Mutating a nanobody against an actinomycete transferase

The target was a transferase from Actinomycetes, or possibly one domain of it: MSTRLVIVGAGGFGREVHTWVDSSPAYREQEDIGSIVFLNDYEPEVPVRAPIIATFDGYEPGQGDLVLCAIGDPAARRVVVERLAARGARFATFVHDRTIIGANVTVGPGSILCPGSIFSSDIRLGSHVHVNLNCVVGHDVTIGDFATISPACNLLGAATVENSAFLGTAVTILPGKQVGAGAVVGAGSLVLKNVATGSTVFGNPARPIGERR

The starting binder was a nanobody of 124 residues: EVQLVESGGGLVQPGGSLRLSCAASGFTISSDYMSWVRQAPGKGLEWIGRIMYTGLLEYNPSLESLVTISRDNSKNTLYLQMNSLRAEDTATYYCARRLRSFLKVSRDYGKAVWGQGTTVTVSS

Structure prediction before any mutation:
């Protein structure tokens, strides 16, 4: 039985994931990908290039199905993933054929590692992690479940990004610094100090947003 | 002809460590997904983890703290390092070529090629 790859979300990132799978012939061969389909709750303005077969709630997982959730927001992704998992959905792990992987890099199911990214050594990635285009991930970095790493981020040695954190495009995390669970780091920020759980920070150096005197 | 030969099994005391080897011939292991699977006596197959052709590692979450998968491409050999072994780790250990990433596996699933296995006994 060949794999039917089911992409959840037919927006911009869903379309990107589709084309990354298409340009990964070794990945497709090794996972025995026979077809690609989408789930989406509405007809998207920009059409997808494969059938939308159901809404999120209308989907019943098939025997040969593997799911990739292409919802960028960590909290929204977690909700959809947990509902699908409760119905018996199984999740793929996607790595583009041209993503560079060093020694001892581990990943959990459902994670998506986009092209142009470089993972050095002794790195641990959780489940349902998005590492988008052109990121640099240094040695001994840990990235928790459901984290979203937007394009062009630099996670320097021993940095930690905890569960469900969101890094905007072009964020740099200095060596050994931590971004707490559910935190949001605005695009272009330099993380000089640990970022508290649930906080939103921005800038160079990154500071909490909305602070009052 | 594609062949996989596991070795390194045997008797080990609880708390001990063991390194299993899987010697591959007829193909280059760095070009394929290579997996470890185990079967305890009277139980079904349990997927341990795999190394993807990219070098990326994926583990069964329940075993991740106990095992490390590696390969030596110059020797065309896959390894399974097991630490802090317990009686419940007693099983026959298999390596497999091109086994898809499923936590529930069957020996006839897909076009995977399996070795004959090596037996590990953890005796208290």
């Amino acid at each position: 039985m060949s794999t039917r790859l089911v992409i959840v979300g037919a927006g911009g990132f869903g379309r990107e994931v589709h084309t990354w799978v298409d340009s990964s012939p070794a990945y497709r061969e090794q996972e025995d990908i026979g077809s690609i389909v989408f789930l989406n709750d509405y007809e998207p303005e920009v059409p997808v290039r494969a059938p939308i077969i159901a809404t999120f709630d209308g989907y019943e997982p098939g025997q040969g199905d593997l799911v990739l959730c292409a919802i960028g927001d960590p909290a929204a992704r977690r909700v959809v993933v947990e509902r699908l998992a409760a119905r018996g959905a199984r999740f793929a792990t996607f790595v583009h054929d041209r993503t560079i992987i060093g020694a001892n890099v581990t990943v959990g199911p459902g994670s998506i590692l986009c092209p142009g990214s470089i993972f050095s050594s002794d790195i641990r990635l959780g489940s349902h992690v998005h590492v988008n285009l052109n990121c640099v991930v240094g040695h001994d970095v840990t990235i928790g479940d459901f984290a979203t790493i937007s394009p062009a981020c630099n996670l320097l040695g021993a940095a930690t990004v905890e569960n469900s954190a969101f890094l905007g495009t072009a964020v740099t995390i200095l060596p050994g610094k931590q971004v707490g669970a559910g935190a949001v780091v605005g695009a272009g920020s330099l993380v000089l100090k640990n970022v508290a759980t649930g906080s939103t920070v921005f800038g160079n150096p990154a500071r909490p947003i909305g602070e009052r005197r | 002809e594609v062949q996989l030969v596991e070795s390194g099994g045997g008797l080990v005391q609880p708390g001990g460590s063991l390194r299993l080897s899987c010697a591959a011939s007829g193909f280059t292991i760095s070009s394929d997904y290579m997996s470890w699977v185990r079967q305890a006596p009277g139980k079904g197959l349990e997927w341990i983890g795999r190394i993807m052709y990219t070098g990326l590692l994926e583990y069964n979450p329940s075993l991740e703290s106990l095992v490390t998968i590696s390969r030596d491409n110059s020797k065309n050999t896959l390894y399974l390092q097991m630490n802090s072994l317990r009686a419940e780790d007693t099983a026959t250990y298999y390596c497999a070529r091109r086994l898809r990433s499923f936590l529930k596996v069957s020996r006839d699933y897909g076009k995977a090629v399996w070795g004959q296995g090596t037996t590990v006994t953890v005796s208290s």

The site had a polar side, where a target helix presented Glu29, Gln30 and Glu31 just before the loop residue Asp32, and a nonpolar side, formed by Val95, Ile101 and Leu113 in loops and Val105 and Val107 in a strand. The nanobody's first and third binding loops, CDR1 and CDR3, met the polar side. Its CDR2 laid Leu56 against the nonpolar cluster and paired the backbone of Leu57 with the target strand.

All structures and changes in binding were computed, and none was confirmed by measurement. Residues are numbered sequentially along each chain, without an antibody numbering scheme. Each variant was made from the best design so far, the incumbent, and compared with it.

In terms of predicted binding, D32Y+F102Y was an improvement over the starting design. Binder Asp32 had hydrogen-bonded to target Gln30, which the tyrosine only grazed. Binder Phe102 had lacked a steady partner, whereas Tyr102 rested against target Pro109. Removing a negative charge near an acidic helix may have helped, as may the new ring contact, but their effects could not be separated. Both mutations were carried forward.

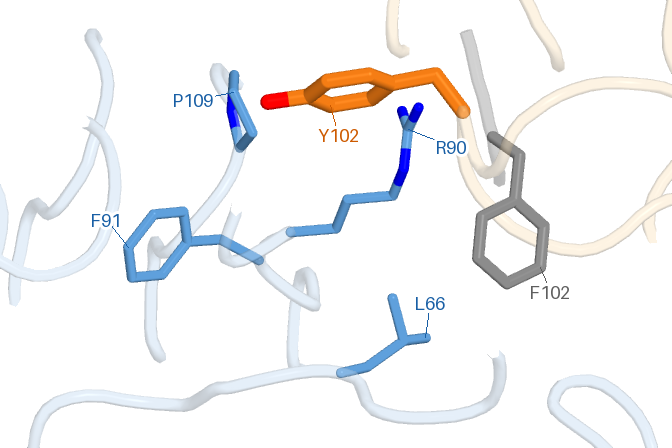
Binder mutation F102Y is shown with the old side chain in gray, the new one in orange, and target Leu66, Arg90, Phe91 and Pro109 in blue. These views use one predicted model apiece and draw its polar contacts as dashes; a bond that most other predictions lack is treated as absent in the text.

After K104Q, in CDR3, the predicted affinity was about the same. The lysine had only brushed target Arg90, and the glutamine lay just as loosely by target Gln63 and Arg90. The position appeared too peripheral for its charge to matter much, and the incumbent stayed.

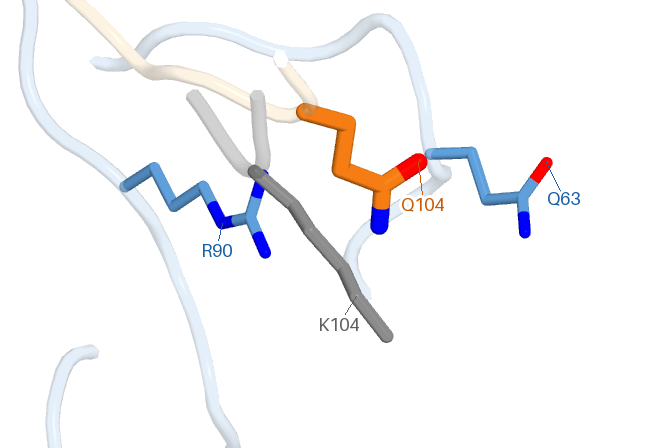
Binder mutation K104Q is shown beside target Gln63 and Arg90.

With R100K+L103D included in CDR3, the binder was expected to track the incumbent closely. Binder Lys100 kept the arginine's hydrogen bonds to target Thr3 and the Met1 backbone, and exchanged contact with target Glu31 for a salt bridge to Asp32. Binder Asp103 lost the leucine's contact with target Arg90. Either the gain and loss cancelled or neither mattered, and the pair was dropped.

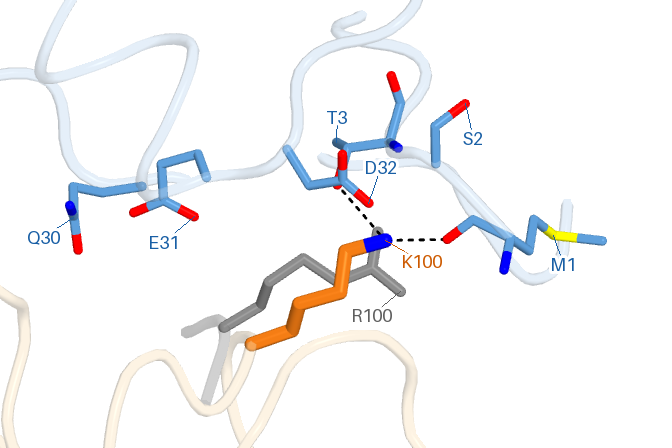
Binder mutation R100K is shown with target Met1, Thr3, Glu31 and Asp32.

For computed binding, Y33N in CDR1 was a step forward from the incumbent. The asparagine preserved the tyrosine's backbone hydrogen bond and close contact with target Gln30, and it hydrogen-bonded to target Glu31, against which the ring had simply leaned. Nearby, binder Met52 shifted from target Thr93 to Tyr27 and Val95, and binder Tyr53 bonded to the target Tyr27 backbone. A small amide probably suited the carboxylate better and let CDR2 settle against the helix. The mutation was kept.

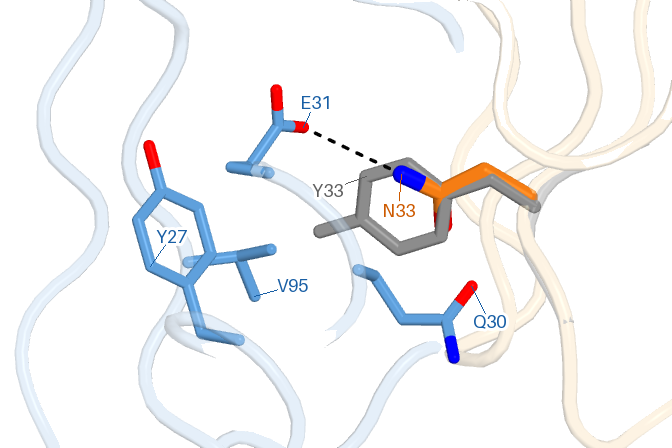
Binder mutation Y33N is shown among target Tyr27, Gln30, Glu31 and Val95.

After Y109W, in CDR3, the modelled affinity was essentially unchanged. Binder Tyr109 had hydrogen-bonded to target Asp32, while the tryptophan lay against that residue without the bond. The hydroxyl thus seemed dispensable when a large ring remained, but the incumbent kept its tyrosine.

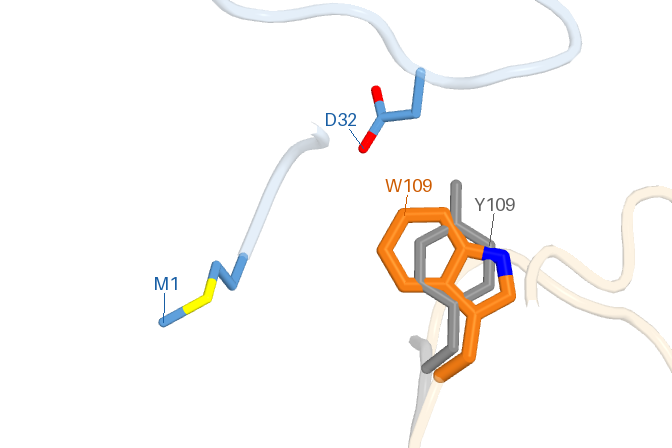
Binder mutation Y109W is shown near target Met1 and Asp32.

A binder carrying L57M in CDR2 was predicted to perform much like the incumbent. Methionine, like leucine, touched target Asn104 and Thr106 and made main-chain hydrogen bonds with target Val105 and Val107. Such strand pairing uses no side-chain atoms, which probably explained the tolerance. Leucine was retained.

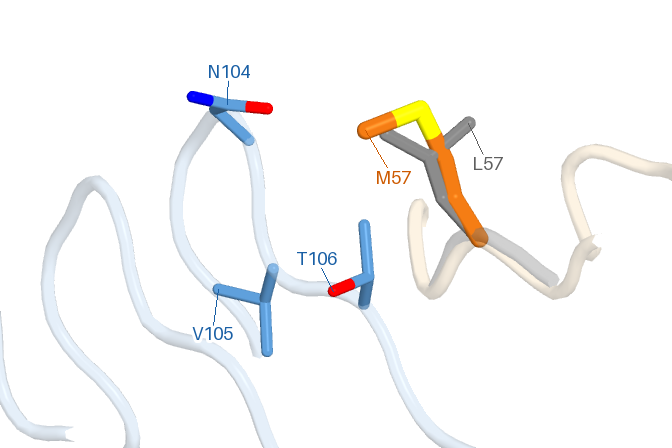
Binder mutation L57M is shown alongside target Asn104, Val105 and Thr106.

In terms of predicted binding, Y32E+R98N was neither a gain nor a loss. Binder Glu32 hydrogen-bonded to target Gln30, where the tyrosine had by now come to rest. In CDR3, Arg98 had lain along target Glu29 and Gln30 and bonded to the Glu29 backbone, while the shorter asparagine bonded only to Gln30. The new polar contacts may have made up for the old ones, and neither mutation was adopted.

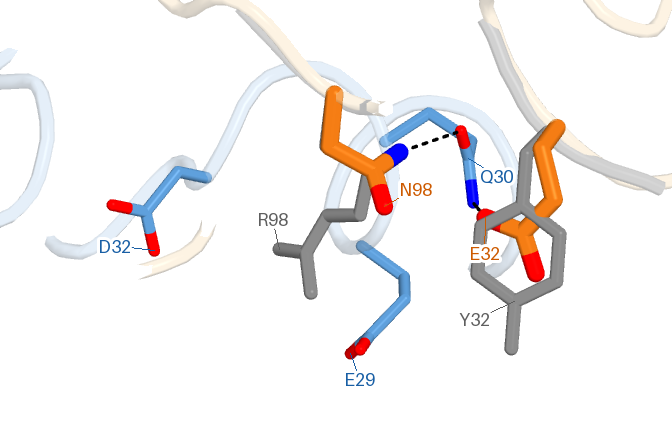
Binder mutations Y32E+R98N are shown with target Glu29, Gln30 and Asp32.

After L57Q, the computed affinity stayed about level. The glutamine turned the leucine's contact with target Asn104 into a hydrogen bond, while still touching target Thr106 and pairing with the strand. An exposed hydrogen bond often earns little because it replaces bonds to water, and that may have applied here. The incumbent stood.

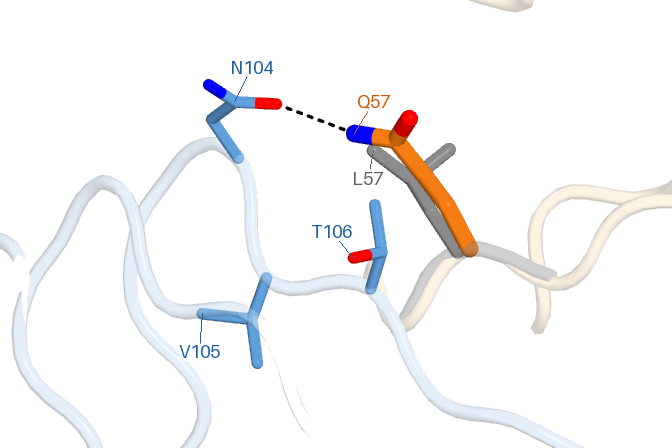
Binder mutation L57Q is shown next to target Asn104, Val105 and Thr106.

With S31K+L103G included, the binder was predicted to outbind the incumbent. The mutated residues' own contacts did not explain this: Lys31 in CDR1 kept the serine's backbone hydrogen bond to target Gln30, and binder position 103 had no steady partner before or after. Elsewhere, binder Arg98 gained a salt bridge to target Asp32, binder Ser101 a hydrogen bond to target Glu31, and binder Tyr102 a contact with target Gly64. Glycine may have let CDR3 rearrange, and lysine may have complemented the acidic helix from a distance. Both entered the incumbent.

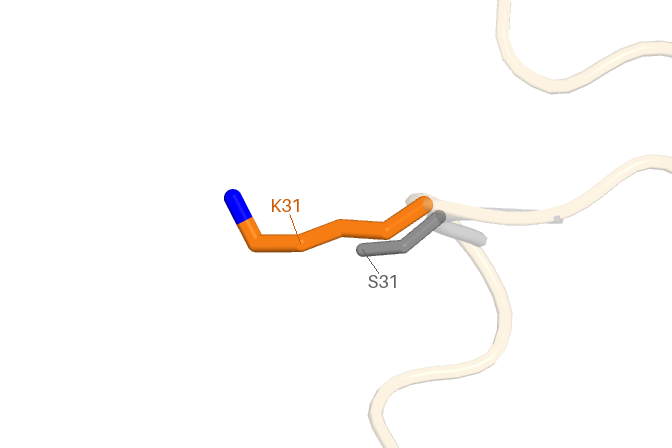
Binder mutation S31K is shown with no target residue near enough to be drawn.

For modelled binding, Y53W in CDR2 was neither an advance nor a setback. Both rings lay against target Ala26, Tyr27 and Gln30. Tryptophan also reached target Val95, but gave up the tyrosine's hydrogen bonds to target Asp97 and the Tyr27 backbone. Added nonpolar contact plausibly balanced the lost bonds, and tyrosine remained.

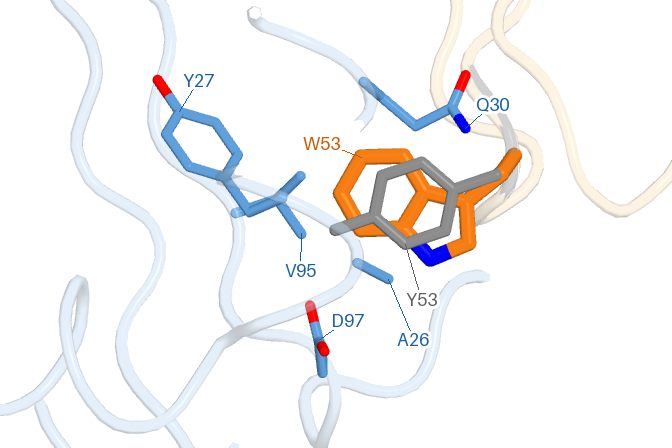
Binder mutation Y53W is shown among target Ala26, Tyr27, Gln30, Val95 and Asp97.

After R98N alone, the predicted affinity was about the same. A hydrogen bond to target Gln30 replaced all of the arginine's interactions with target Glu29, Gln30 and Asp32. The recently acquired salt bridge to target Asp32 therefore seemed inessential, a reminder that a contact appearing alongside an improvement need not have caused it. The mutation was not kept.

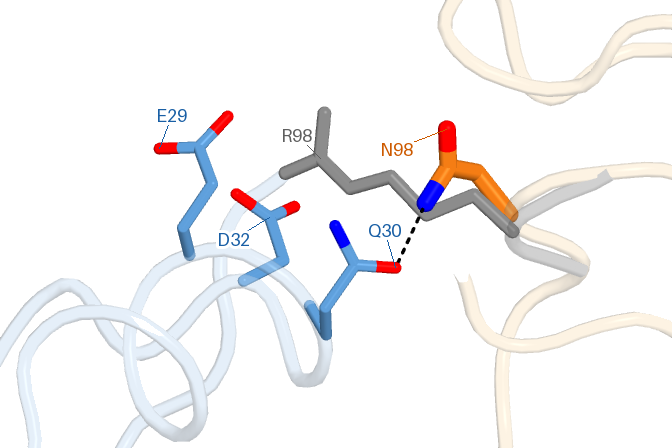
Binder mutation R98N is shown beside target Glu29, Gln30 and Asp32.

A binder carrying L56W in CDR2 was expected to underperform the incumbent by a wide margin. Leucine had nestled among target Val95, Ile101, Val105, Val107 and Leu113. Tryptophan touched all of these and also target Thr106, Phe119 and Leu125, but binder Tyr32, Met52 and Thr54 lost their respective contacts with target Gln30, Tyr27 and Val95. The bulky ring probably fitted only by displacing other parts of the interface. The variant was discarded.

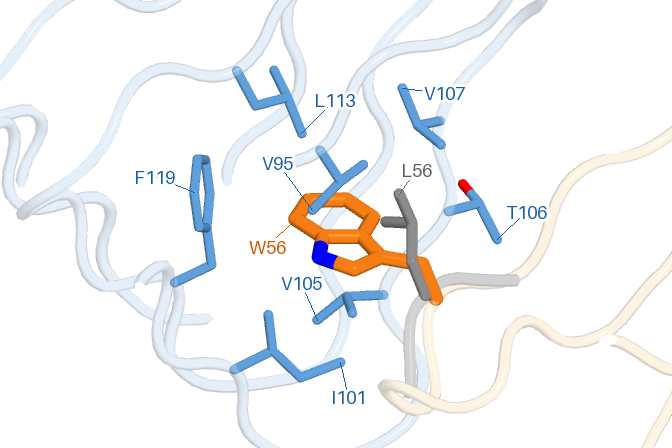
Binder mutation L56W is shown with target Val95, Ile101, Val105, Val107, Leu113 and Phe119.

In terms of computed binding, R98N+K111R in CDR3 was on a par with the incumbent. Binder Asn98 again traded the arginine's contacts for a hydrogen bond to target Gln30. Binder Lys111 had formed a salt bridge with target Asp32; Arg111 still touched that residue, but paired with the charge and backbone of target Glu29. One acidic partner apparently served about as well as another, and the incumbent was unchanged.

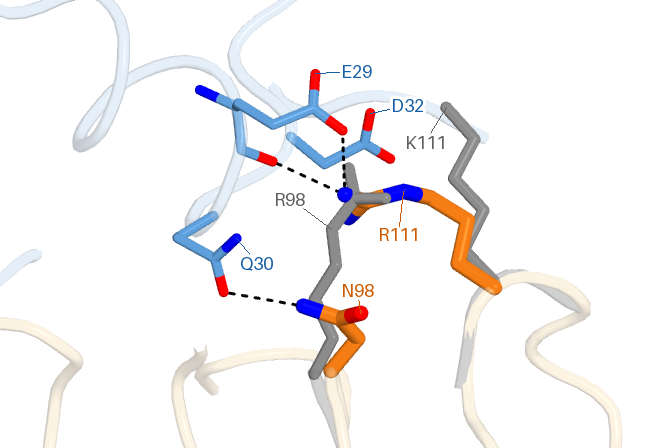
Binder mutations R98N+K111R are shown near target Glu29, Gln30 and Asp32.

After L56Q+Y109K, the predicted affinity was far lower. Binder Gln56 kept the leucine's contacts with target Val95 and Val107 but lost Ile101, Val105 and Leu113. Binder Lys109 found no lasting partner, whereas the tyrosine had touched and hydrogen-bonded to target Asp32. Placing a polar amide in a nonpolar pocket was a likely cost, although the loss of the ring could also have contributed. Neither mutation was carried forward.

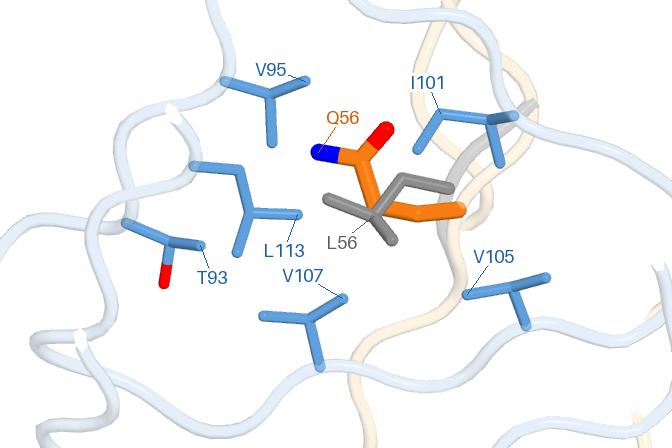
Binder mutation L56Q is shown among target Val95, Ile101, Val105, Val107 and Leu113.

With N33V+L56I included, the binder was predicted to fall short of the incumbent. Binder Val33 held on to target Gln30 but could not reproduce the asparagine's hydrogen bond to target Glu31. Binder Ile56, which branches closer to the backbone than leucine, stayed in the pocket but no longer reached target Leu113. Either loss could have been responsible, and the pair was rejected.

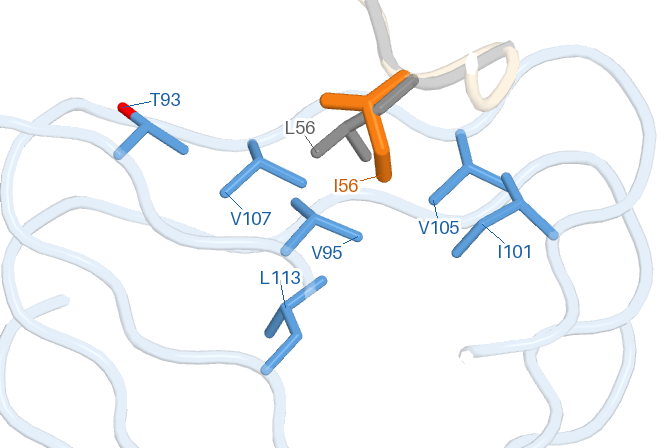
Binder mutation L56I is shown with target Val95, Ile101, Val105, Val107 and Leu113.

For predicted binding, N33R+L57I was a step backward. Binder Arg33 replaced the hydrogen bond to target Glu31 with a salt bridge and added a bond to the target Gln30 backbone, but neither it nor binder Tyr32 now lay snugly against Gln30. Binder Ile57 kept the strand pairing and lost touch with target Asn104. The long arginine may have crowded CDR1, though the isoleucine could have shared the cost. The incumbent remained.

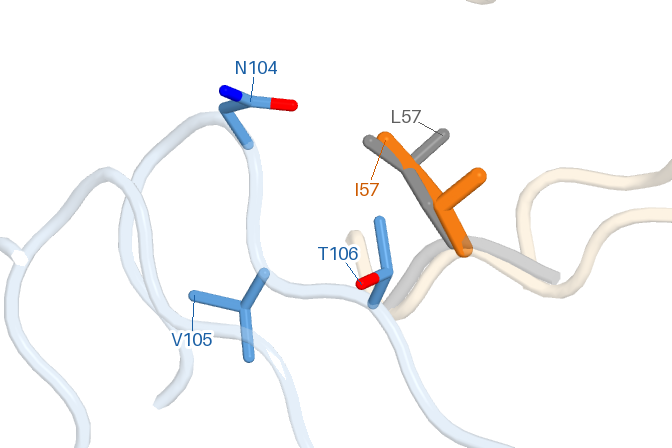
Binder mutation L57I is shown alongside target Asn104, Val105 and Thr106.

The best design overall carried S31K+D32Y+Y33N+F102Y+L103G. Its interface was modelled with confidence, and it was predicted to bind far better than the starting nanobody. Its sequence was: EVQLVESGGGLVQPGGSLRLSCAASGFTISKYNMSWVRQAPGKGLEWIGRIMYTGLLEYNPSLESLVTISRDNSKNTLYLQMNSLRAEDTATYYCARRLRSYGKVSRDYGKAVWGQGTTVTVSS

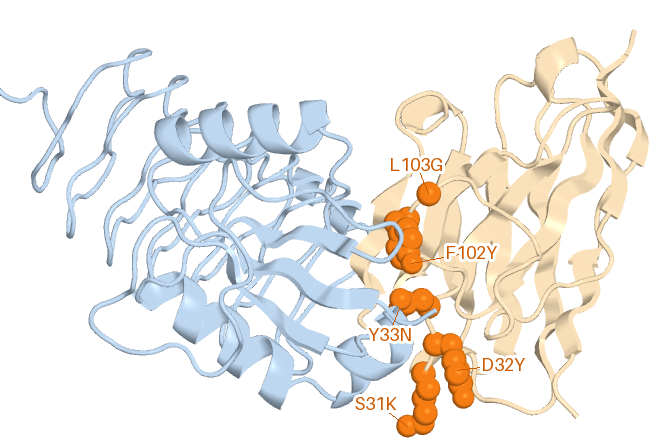
The final complex is shown with the target in pale blue, the binder in pale orange, and the side chains that differ from the start as orange spheres.

On the target's nonpolar side, the predictions favored a binder that placed Leu56 in the pocket and paired its neighbouring backbone with target Val105 and Val107. Tryptophan at binder position 56 was strongly disfavored, and glutamine and isoleucine each appeared in a poorer double mutant. Binder position 57 accepted leucine, methionine or glutamine, and position 53 accepted tyrosine or tryptophan.

On the polar side, the predictions favored a small hydrogen-bonding residue at binder position 33, facing target Gln30 and Glu31. Asparagine there was the only gain traced to a single mutation, while valine and arginine each belonged to a losing pair. Binder Tyr32 with Tyr102, and Lys31 with Gly103, were favored as pairs, consistent with a more positive CDR1 and a more flexible CDR3. Rearranging the salt bridges of CDR3 brought no predicted benefit. The changes to avoid were extra bulk, and probably polarity, in the leucine pocket, along with substitutions that loosened the fit of CDR1 against the target helix.